Designing a minibinder against a bacterial chagasin-domain protein

The target was a betaproteobacterial protein, or possibly one domain of it, from the chagasin (I42) family of proteinase inhibitors.

Target sequence: MSPSRALAVALTALAVAACSSNPAADPWNRAPIVRNTDASIEGRSETVKRGDTLAVHLESNPSTGYRWELTRLAGAAVAQIGIPDYQPETAAGVPRIGAPGHTTFRFRAMQPGTSSIELALRRPWETGVAPAKTVRFEISVP

Starting 89-residue minibinder: MTEKELKQIAEEALELAKEVLGEENPRAEALVNPDDSAGVDLYAPVPDDPDEYEYFSDAFFARDDDDSGTLYLFDGNRMVKSKKVNFNR

Predicted structure:
């Protein structure tokens, strides 16, 4: 009687069982973070890991008619999350008209690659008028 | 811009907030800018504390001439309505 029958049974069973218990394949074992920046991001390329969010806080005074708009989002590396929100000078206090606050844009890193972003301070009804300010930057997702 | 004109602008912004944004009990604060335009901040009652108000949107008035201008209503950063405003003199 050859030992070949014992070899076939043991090796086949162990190989199949070992492949089924790989927890390293879980893509969600890292908690996502939010990273905050402001207009100083102009002209820079920021690295953001997949699943993380870049929040861009821009000084804003809507009582002047100007508001920040997303005018360019190129590439598929990031997606804008939600709509831009404006926070008056104080979130818990009585807001004061004419005081500057902040508008926040949020971008989530979705997949490897590079996205290019332009934010522009404009009055929306003034078509053909150059923005009062722009912020242009890149997000690189490894 | 006169005080009467600014009050009319604020009142028309409140009516637009009711009609277009569906806010039942809006409040407004208005400010005249140096270029004779006006900003209007719009507030709504806090759902869990109706004696408290929070900013939810704004309107902006751009003067067209001595007797009129255009009122722009926003929902966040999105312009959702414009309306001609005529002043009686």
């Amino acid at each position: 009687m050859s030992p070949s029958r014992a070899l076939a049974v043991a090796l086949t069973a162990l190989a199949v069982a070992a492949c089924s218990s790989n927890p390293a394949a879980d893509p969600w074992n890292r908690a996502p973070i939010v990273r905050n920046t402001d207009a100083s991001i102009e002209g820079r390329s920021e690295t953001v890991k997949r699943g993380d969010t870049l929040a861009v806080h821009l000084e804003s005074n809507p009582s002047t008619g100007y508001r920040w708009e997303l005018t360019r989002l190129a590439g598929a590396a990031v997606a804008q999350i939600g709509i831009p929100d404006y926070q008056p000078e104080t979130a818990a206090g009585v807001p004061r008209i004419g005081a500057p606050g902040h508008t926040t844009f949020r971008f989530r890193a979705m997949q490897p690659g590079t996205s290019s972003i332009e934010l522009a301070l404009r009055r929306p009804w003034e078509t053909g008028v150059a923005p009062a300010k722009t912020v242009r930057f890149e997000i690189s997702v490894p | 811009m006169t005080e009467k004109e600014l009050k009319q602008i604020a009142e028309e912004a409140l009516e637009l907030a009711k009609e277009v944004l569906g806010e039942e009990n809006p409040r407004a604060e208005a400010l005249v800018n140096p270029d004779d335009s006006a900003g209007v901040d719009l507030y709504a009652p806090v759902p869990d504390d109706p004696d408290e108000y929070e900013y939810f949107s704004d309107a902006f008035f751009a003067r067209d001439d001595d007797d009129s201008g255009t009122l722009y209503l926003f929902d966040g950063n999105r312009m959702v309505k414009s309306k001609k405003v005529n002043f009686n003199r």

The site included the target's helical turn from Pro62 to Thr64, strand residues Arg67, Trp68 and Tyr86, and loops bearing Pro84, Ile97, Pro124 and Trp125. The binder met it mainly with side chains from its own strands. All structures and binding effects here were computed and would need experiments to confirm them.

1. Against the target, Y43E/F74L was predicted to perform far worse than the starting design. On the binder's fourth strand, Phe74 had rested against the target's Arg67, Pro124 and Trp125, while Tyr43 only grazed Pro95. The variant had no reliable pose. Leucine may have been a poor stand-in for the flat ring, though the new glutamate could also have contributed.

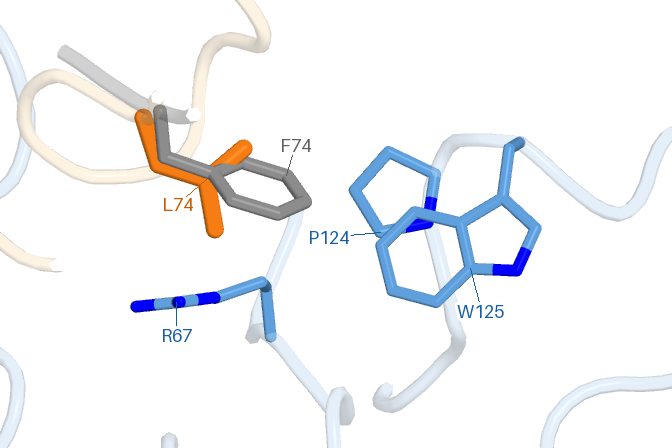
F74L near Arg67, Pro124 and Trp125, with the old side chain gray, the new one orange and target residues blue. The close-ups each come from a single predicted structure, whose polar contacts are dashed; the description keeps to bonds found in a majority of the models.

2. The short version for E29M/N33E: likely much worse binding. On the binder's first strand, Glu29 had touched the target's Ile97, and Asn33 had hydrogen-bonded to the backbone of Ser63. No convincing complex emerged. Glutamate cannot donate a hydrogen bond as asparagine can, which may have mattered.

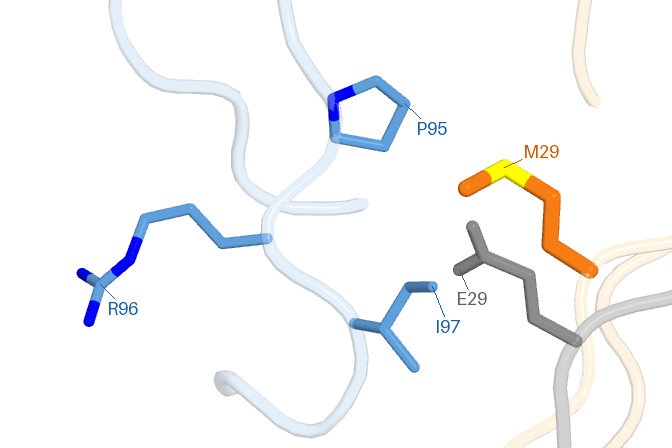
E29M beside the target's Pro95, Arg96 and Ile97.

3. The predicted consequence of E29W/Y43H was weakened binding. The binder's Trp29 still met the target's Ile97, and His43 now lay against Pro95, but the binder's Leu31 lost its contact with Ile97. The bulky tryptophan may have crowded out a useful neighbour.

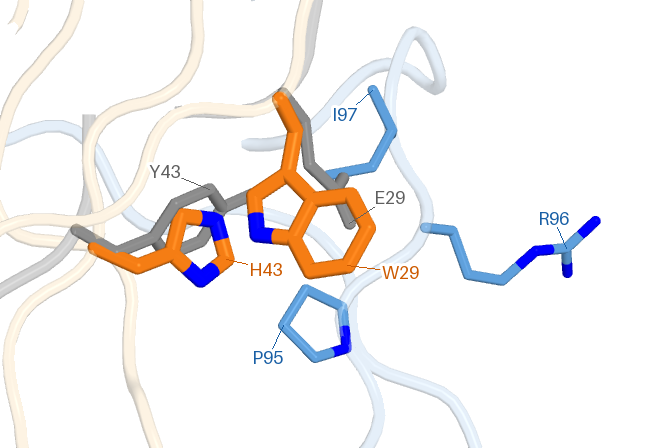
E29W/Y43H with the target's Pro95, Arg96 and Ile97.

4. L31M/G39Y was predicted to outperform the starting design, and it became the running best. The binder's Met31 kept the contact with the target's Ile97 and also reached Gly98. On the second strand, Gly39 had hardly met the target, whereas Tyr39 settled against Pro62, Ser63 and Ile97. The binder's Glu29 slipped off Ile97. Together, the larger side chains probably filled open space around this greasy patch.

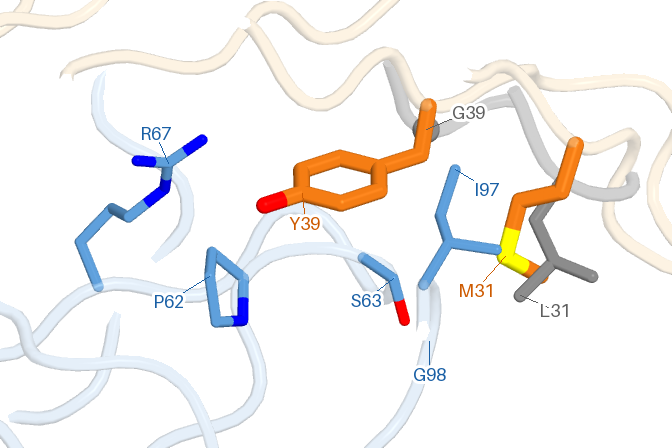
L31M/G39Y among the target's Pro62, Ser63, Arg67, Ile97 and Gly98.

5. For M31Y/N77D, the short version was a steep predicted drop in binding, with no dependable pose. The binder's loop residue Asn77 had hydrogen-bonded to the backbone of the target's Trp68 and leaned on Pro84. Aspartate lacks the amide's hydrogen-bond donor, and a rigid Tyr31 may not have fitted where flexible methionine met Ile97 and Gly98.

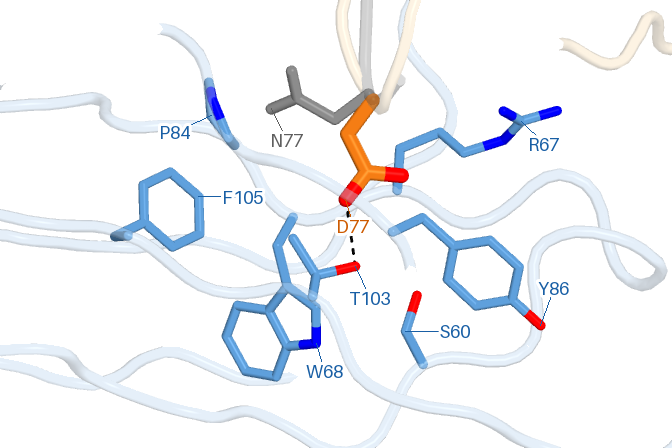
N77D near the target's Arg67, Trp68, Pro84 and Tyr86.

6. The consequence of F60Y/F74Y was greatly weakened binding in the prediction, and the pose shifted. The binder's Tyr60, on the third strand, kept the target's Thr64, Gly65 and Trp125 but lost Ser63. Tyr74 held only Arg67, giving up Pro124 and Trp125. Each ring gained just a hydroxyl, suggesting that at least one position had little tolerance for extra length or polarity.

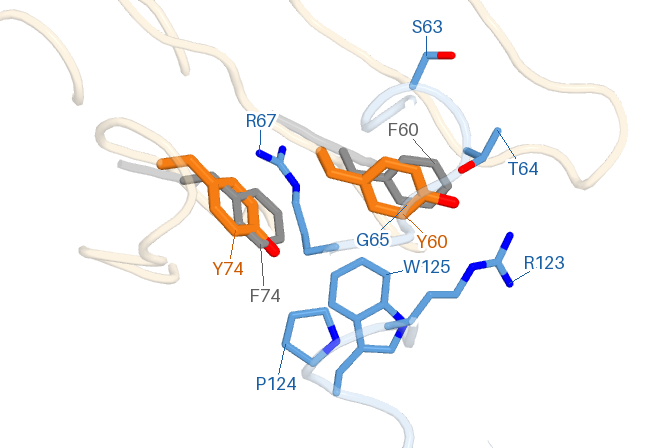
F60Y/F74Y with the target's Ser63 to Gly65, Arg67, Pro124 and Trp125.

7. Against the target, Y39L/F60L was expected to fare far worse than the running best, and it could not be placed with confidence. The binder gave up the ring that covered the target's Pro62, Ser63 and Ile97, and the one spanning Ser63 to Gly65 and Trp125. Leucine kept the hydrophobic character, so shape may have mattered too.

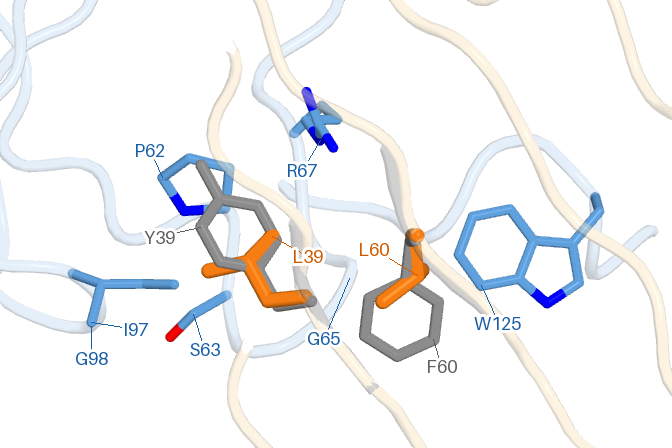
Y39L/F60L laid onto the earlier pose, near the target's Pro62, Ser63, Ile97 and Trp125.

8. The short version for E29Y/F74P: likely far worse binding, and no trustworthy pose. The binder's Glu29 had only brushed the target's Ile97, but Phe74 had bridged Arg67, Pro124 and Trp125. Proline removed that ring and a backbone NH, plausibly disturbing the strand as well.

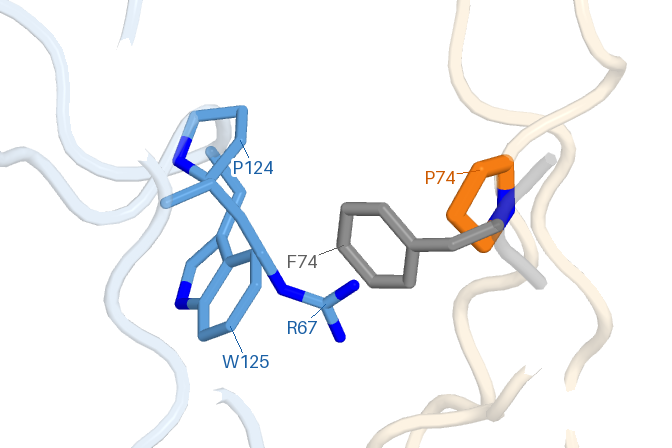
F74P laid onto the earlier pose, beside the target's Arg67, Pro124 and Trp125.

9. Y39T/Y72L had the computed consequence of sharply weakened binding, again without a credible complex. The binder's Tyr39 had covered the target's Pro62, Ser63 and Ile97, and Tyr72 had lain against Trp125. The smaller replacements may have left both patches poorly covered at once.

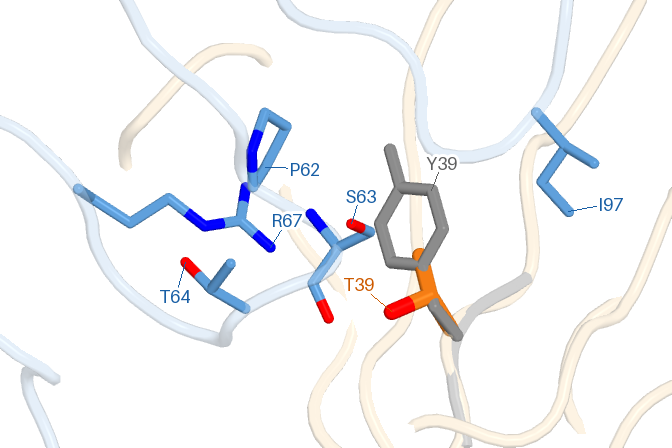
Y39T laid onto the earlier pose, near the target's Pro62, Ser63 and Ile97.

10. A62L/M79I was predicted to perform better than the running best, and both substitutions were carried forward. The binder's Ala62, on the third strand, had made no lasting contact, whereas Leu62 reached the target's Trp125. On the fifth strand, Ile79 met Pro124 as methionine had. Extra nonpolar cover on the tryptophan may have helped, as may isoleucine's preference for strands; the two were not tested separately.

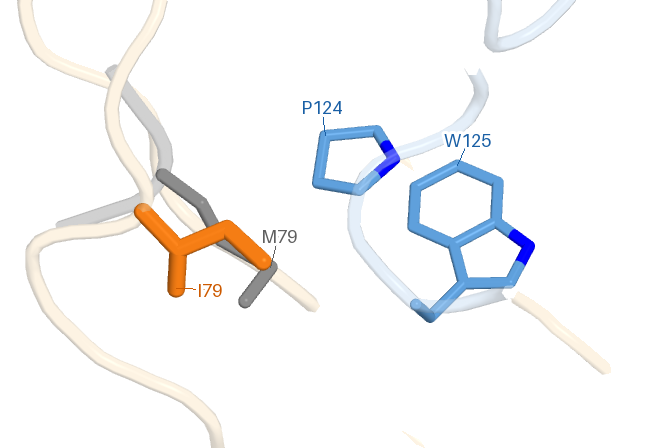
M79I beside the target's Pro124 and Trp125.

11. In short, M31N/L62R likely bound far worse, and its placement was uncertain. The binder's Met31 had by now been touching the target's Ser63, Ile97 and Gly98, and Leu62 had sat on Trp125. A short amide and a long charged side chain probably suited these largely nonpolar surfaces less well.

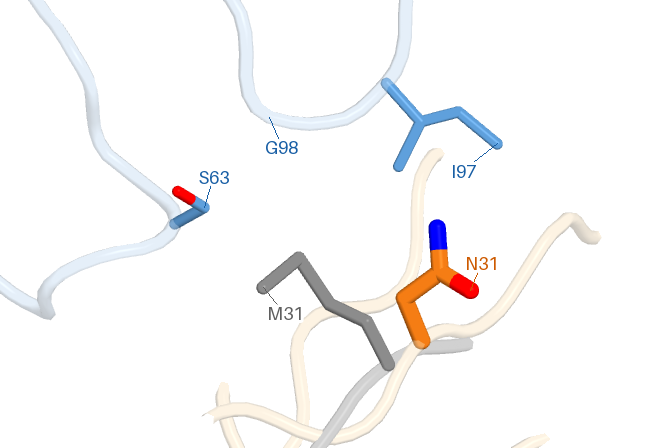
M31N near the target's Ser63, Ile97 and Gly98.

12. The modelled consequence of Y55F/F60N was weaker binding. The binder's Phe55 lay against the target's Tyr86 and Pro88, just as tyrosine had. Asn60 stayed on Trp125 and formed hydrogen bonds to Arg67 and the Pro62 backbone, but lost Thr64 and Gly65. The new bonds apparently did not repay the lost ring, although removing the hydroxyl at position 55 could also have cost something.

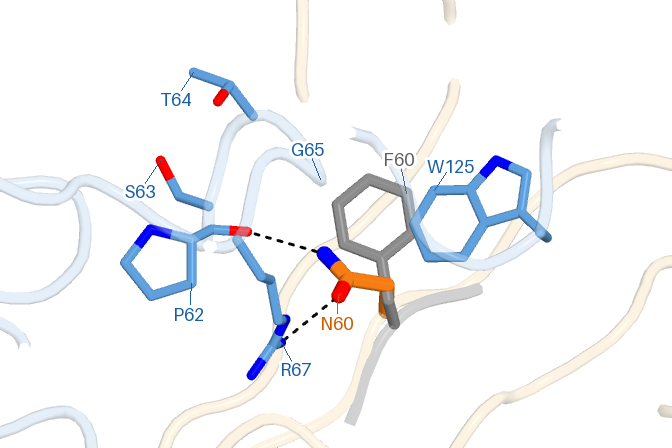
F60N among the target's Pro62 to Gly65, Arg67 and Trp125.

13. Against the target, Y72R/I79L was computed to do far worse than the running best. The binder's Arg72 still touched the target's Trp125, but Leu79 made no consistent contact where isoleucine had met Pro124. Methionine had also reached that proline, so leucine's branching may have been the wrong shape, and arginine may have been a poor substitute for a ring.

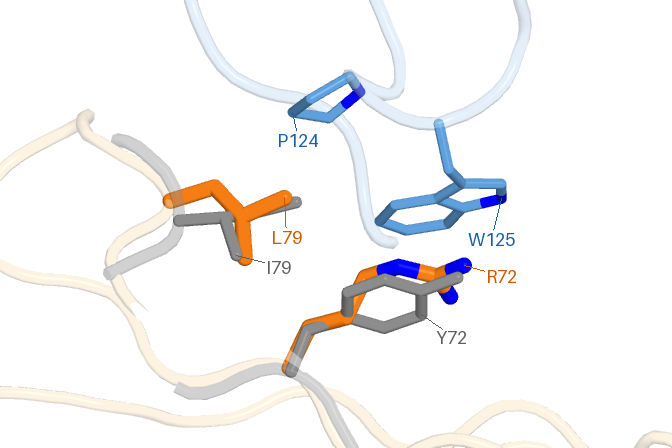
Y72R/I79L beside the target's Pro124 and Trp125.

14. The short version for L16I/Y39A: likely worse binding. Position 16, in the binder's first helix, had no regular target contact with either residue. Ala39 kept the target's Ser63 but lost Pro62 and Ile97, and the binder's Glu29 returned to Ile97. Losing the ring was the likelier cause, though an effect on the helix could not be excluded.

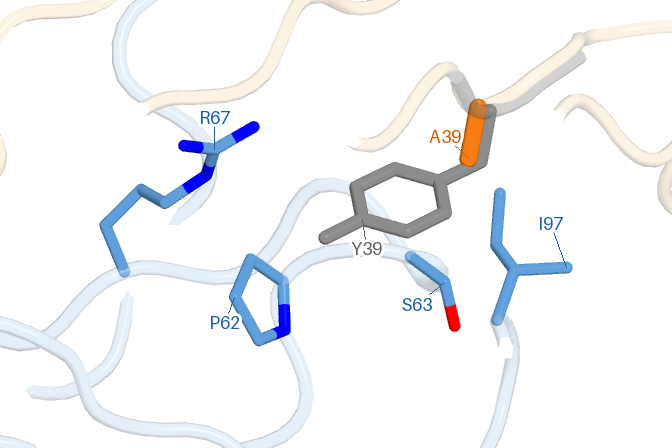
Y39A near the target's Pro62, Ser63, Arg67 and Ile97.

15. The expected consequence of L62D/G76N was weakened binding. The binder's Asp62 stayed against the target's Trp125 and hydrogen-bonded to it, while Asn76 met Ile83, which the loop glycine had only skimmed. The binder's Asp35 gained a salt bridge to Arg123, and Asn77 traded Pro84 for Arg67. These added contacts did not explain the decline; partly burying a charge or losing glycine's flexibility might have.

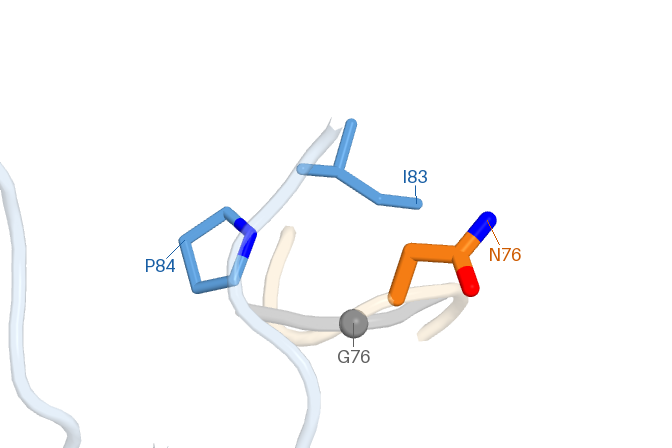
G76N beside the target's Ile83 and Pro84.

16. D58P/F74Y was predicted to perform far worse than the running best, with no well-defined pose. Proline removed the salt bridge from the binder's Asp58 to the target's Arg67 and may have distorted the third strand. Tyr74 again added a hydroxyl where phenylalanine had fitted against Arg67, Pro124 and Trp125.

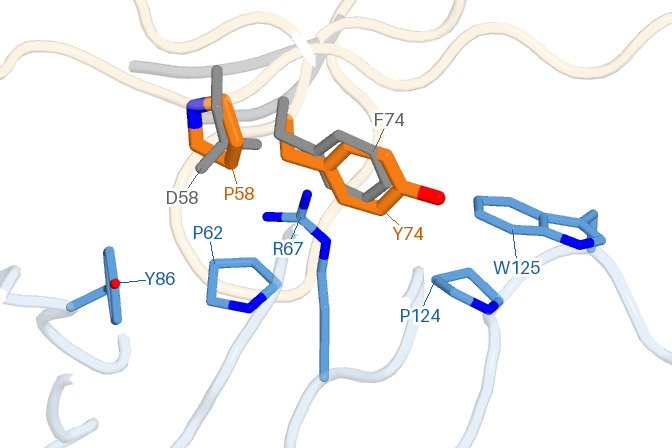
D58P/F74Y laid onto the earlier pose, near the target's Arg67, Pro124 and Trp125.

The best design overall was variant 10, carrying L31M/G39Y/A62L/M79I. It was predicted to bind far better than the start, with a confidently modelled interface.

Final sequence: MTEKELKQIAEEALELAKEVLGEENPRAEAMVNPDDSAYVDLYAPVPDDPDEYEYFSDAFFLRDDDDSGTLYLFDGNRIVKSKKVNFNR

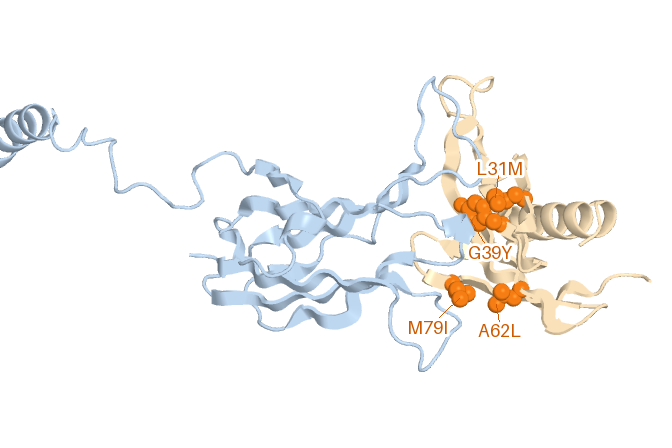
The final complex, with the target pale blue, the binder pale orange and the substituted side chains as orange spheres.

Because substitutions came in pairs, the preferences at single positions remain inferences. The predictions favored nonpolar cover over two target patches. Around Pro124 and Trp125, that meant the binder's aromatic Phe60, Tyr72 and Phe74, flanked by aliphatic Leu62 and Ile79. Around Pro62, Ser63 and Ile97, it meant flexible Met31 and broad Tyr39, with Asp41 also touching Ile97. The binder's Tyr55 added a ring against the target's Tyr86 and Pro88.

The favored design also kept its polar anchors: the binder's Asn33 and Asn77 bonded to the target's backbone at Ser63 and Trp68, and Asp58 paired with Arg67. The predictions argued against turning those amides into acids, putting proline in the strands, shrinking the aromatic residues, adding hydroxyls to the two phenylalanines, or placing charges against Trp125. New hydrogen bonds alone were not enough when nonpolar packing was traded away for them.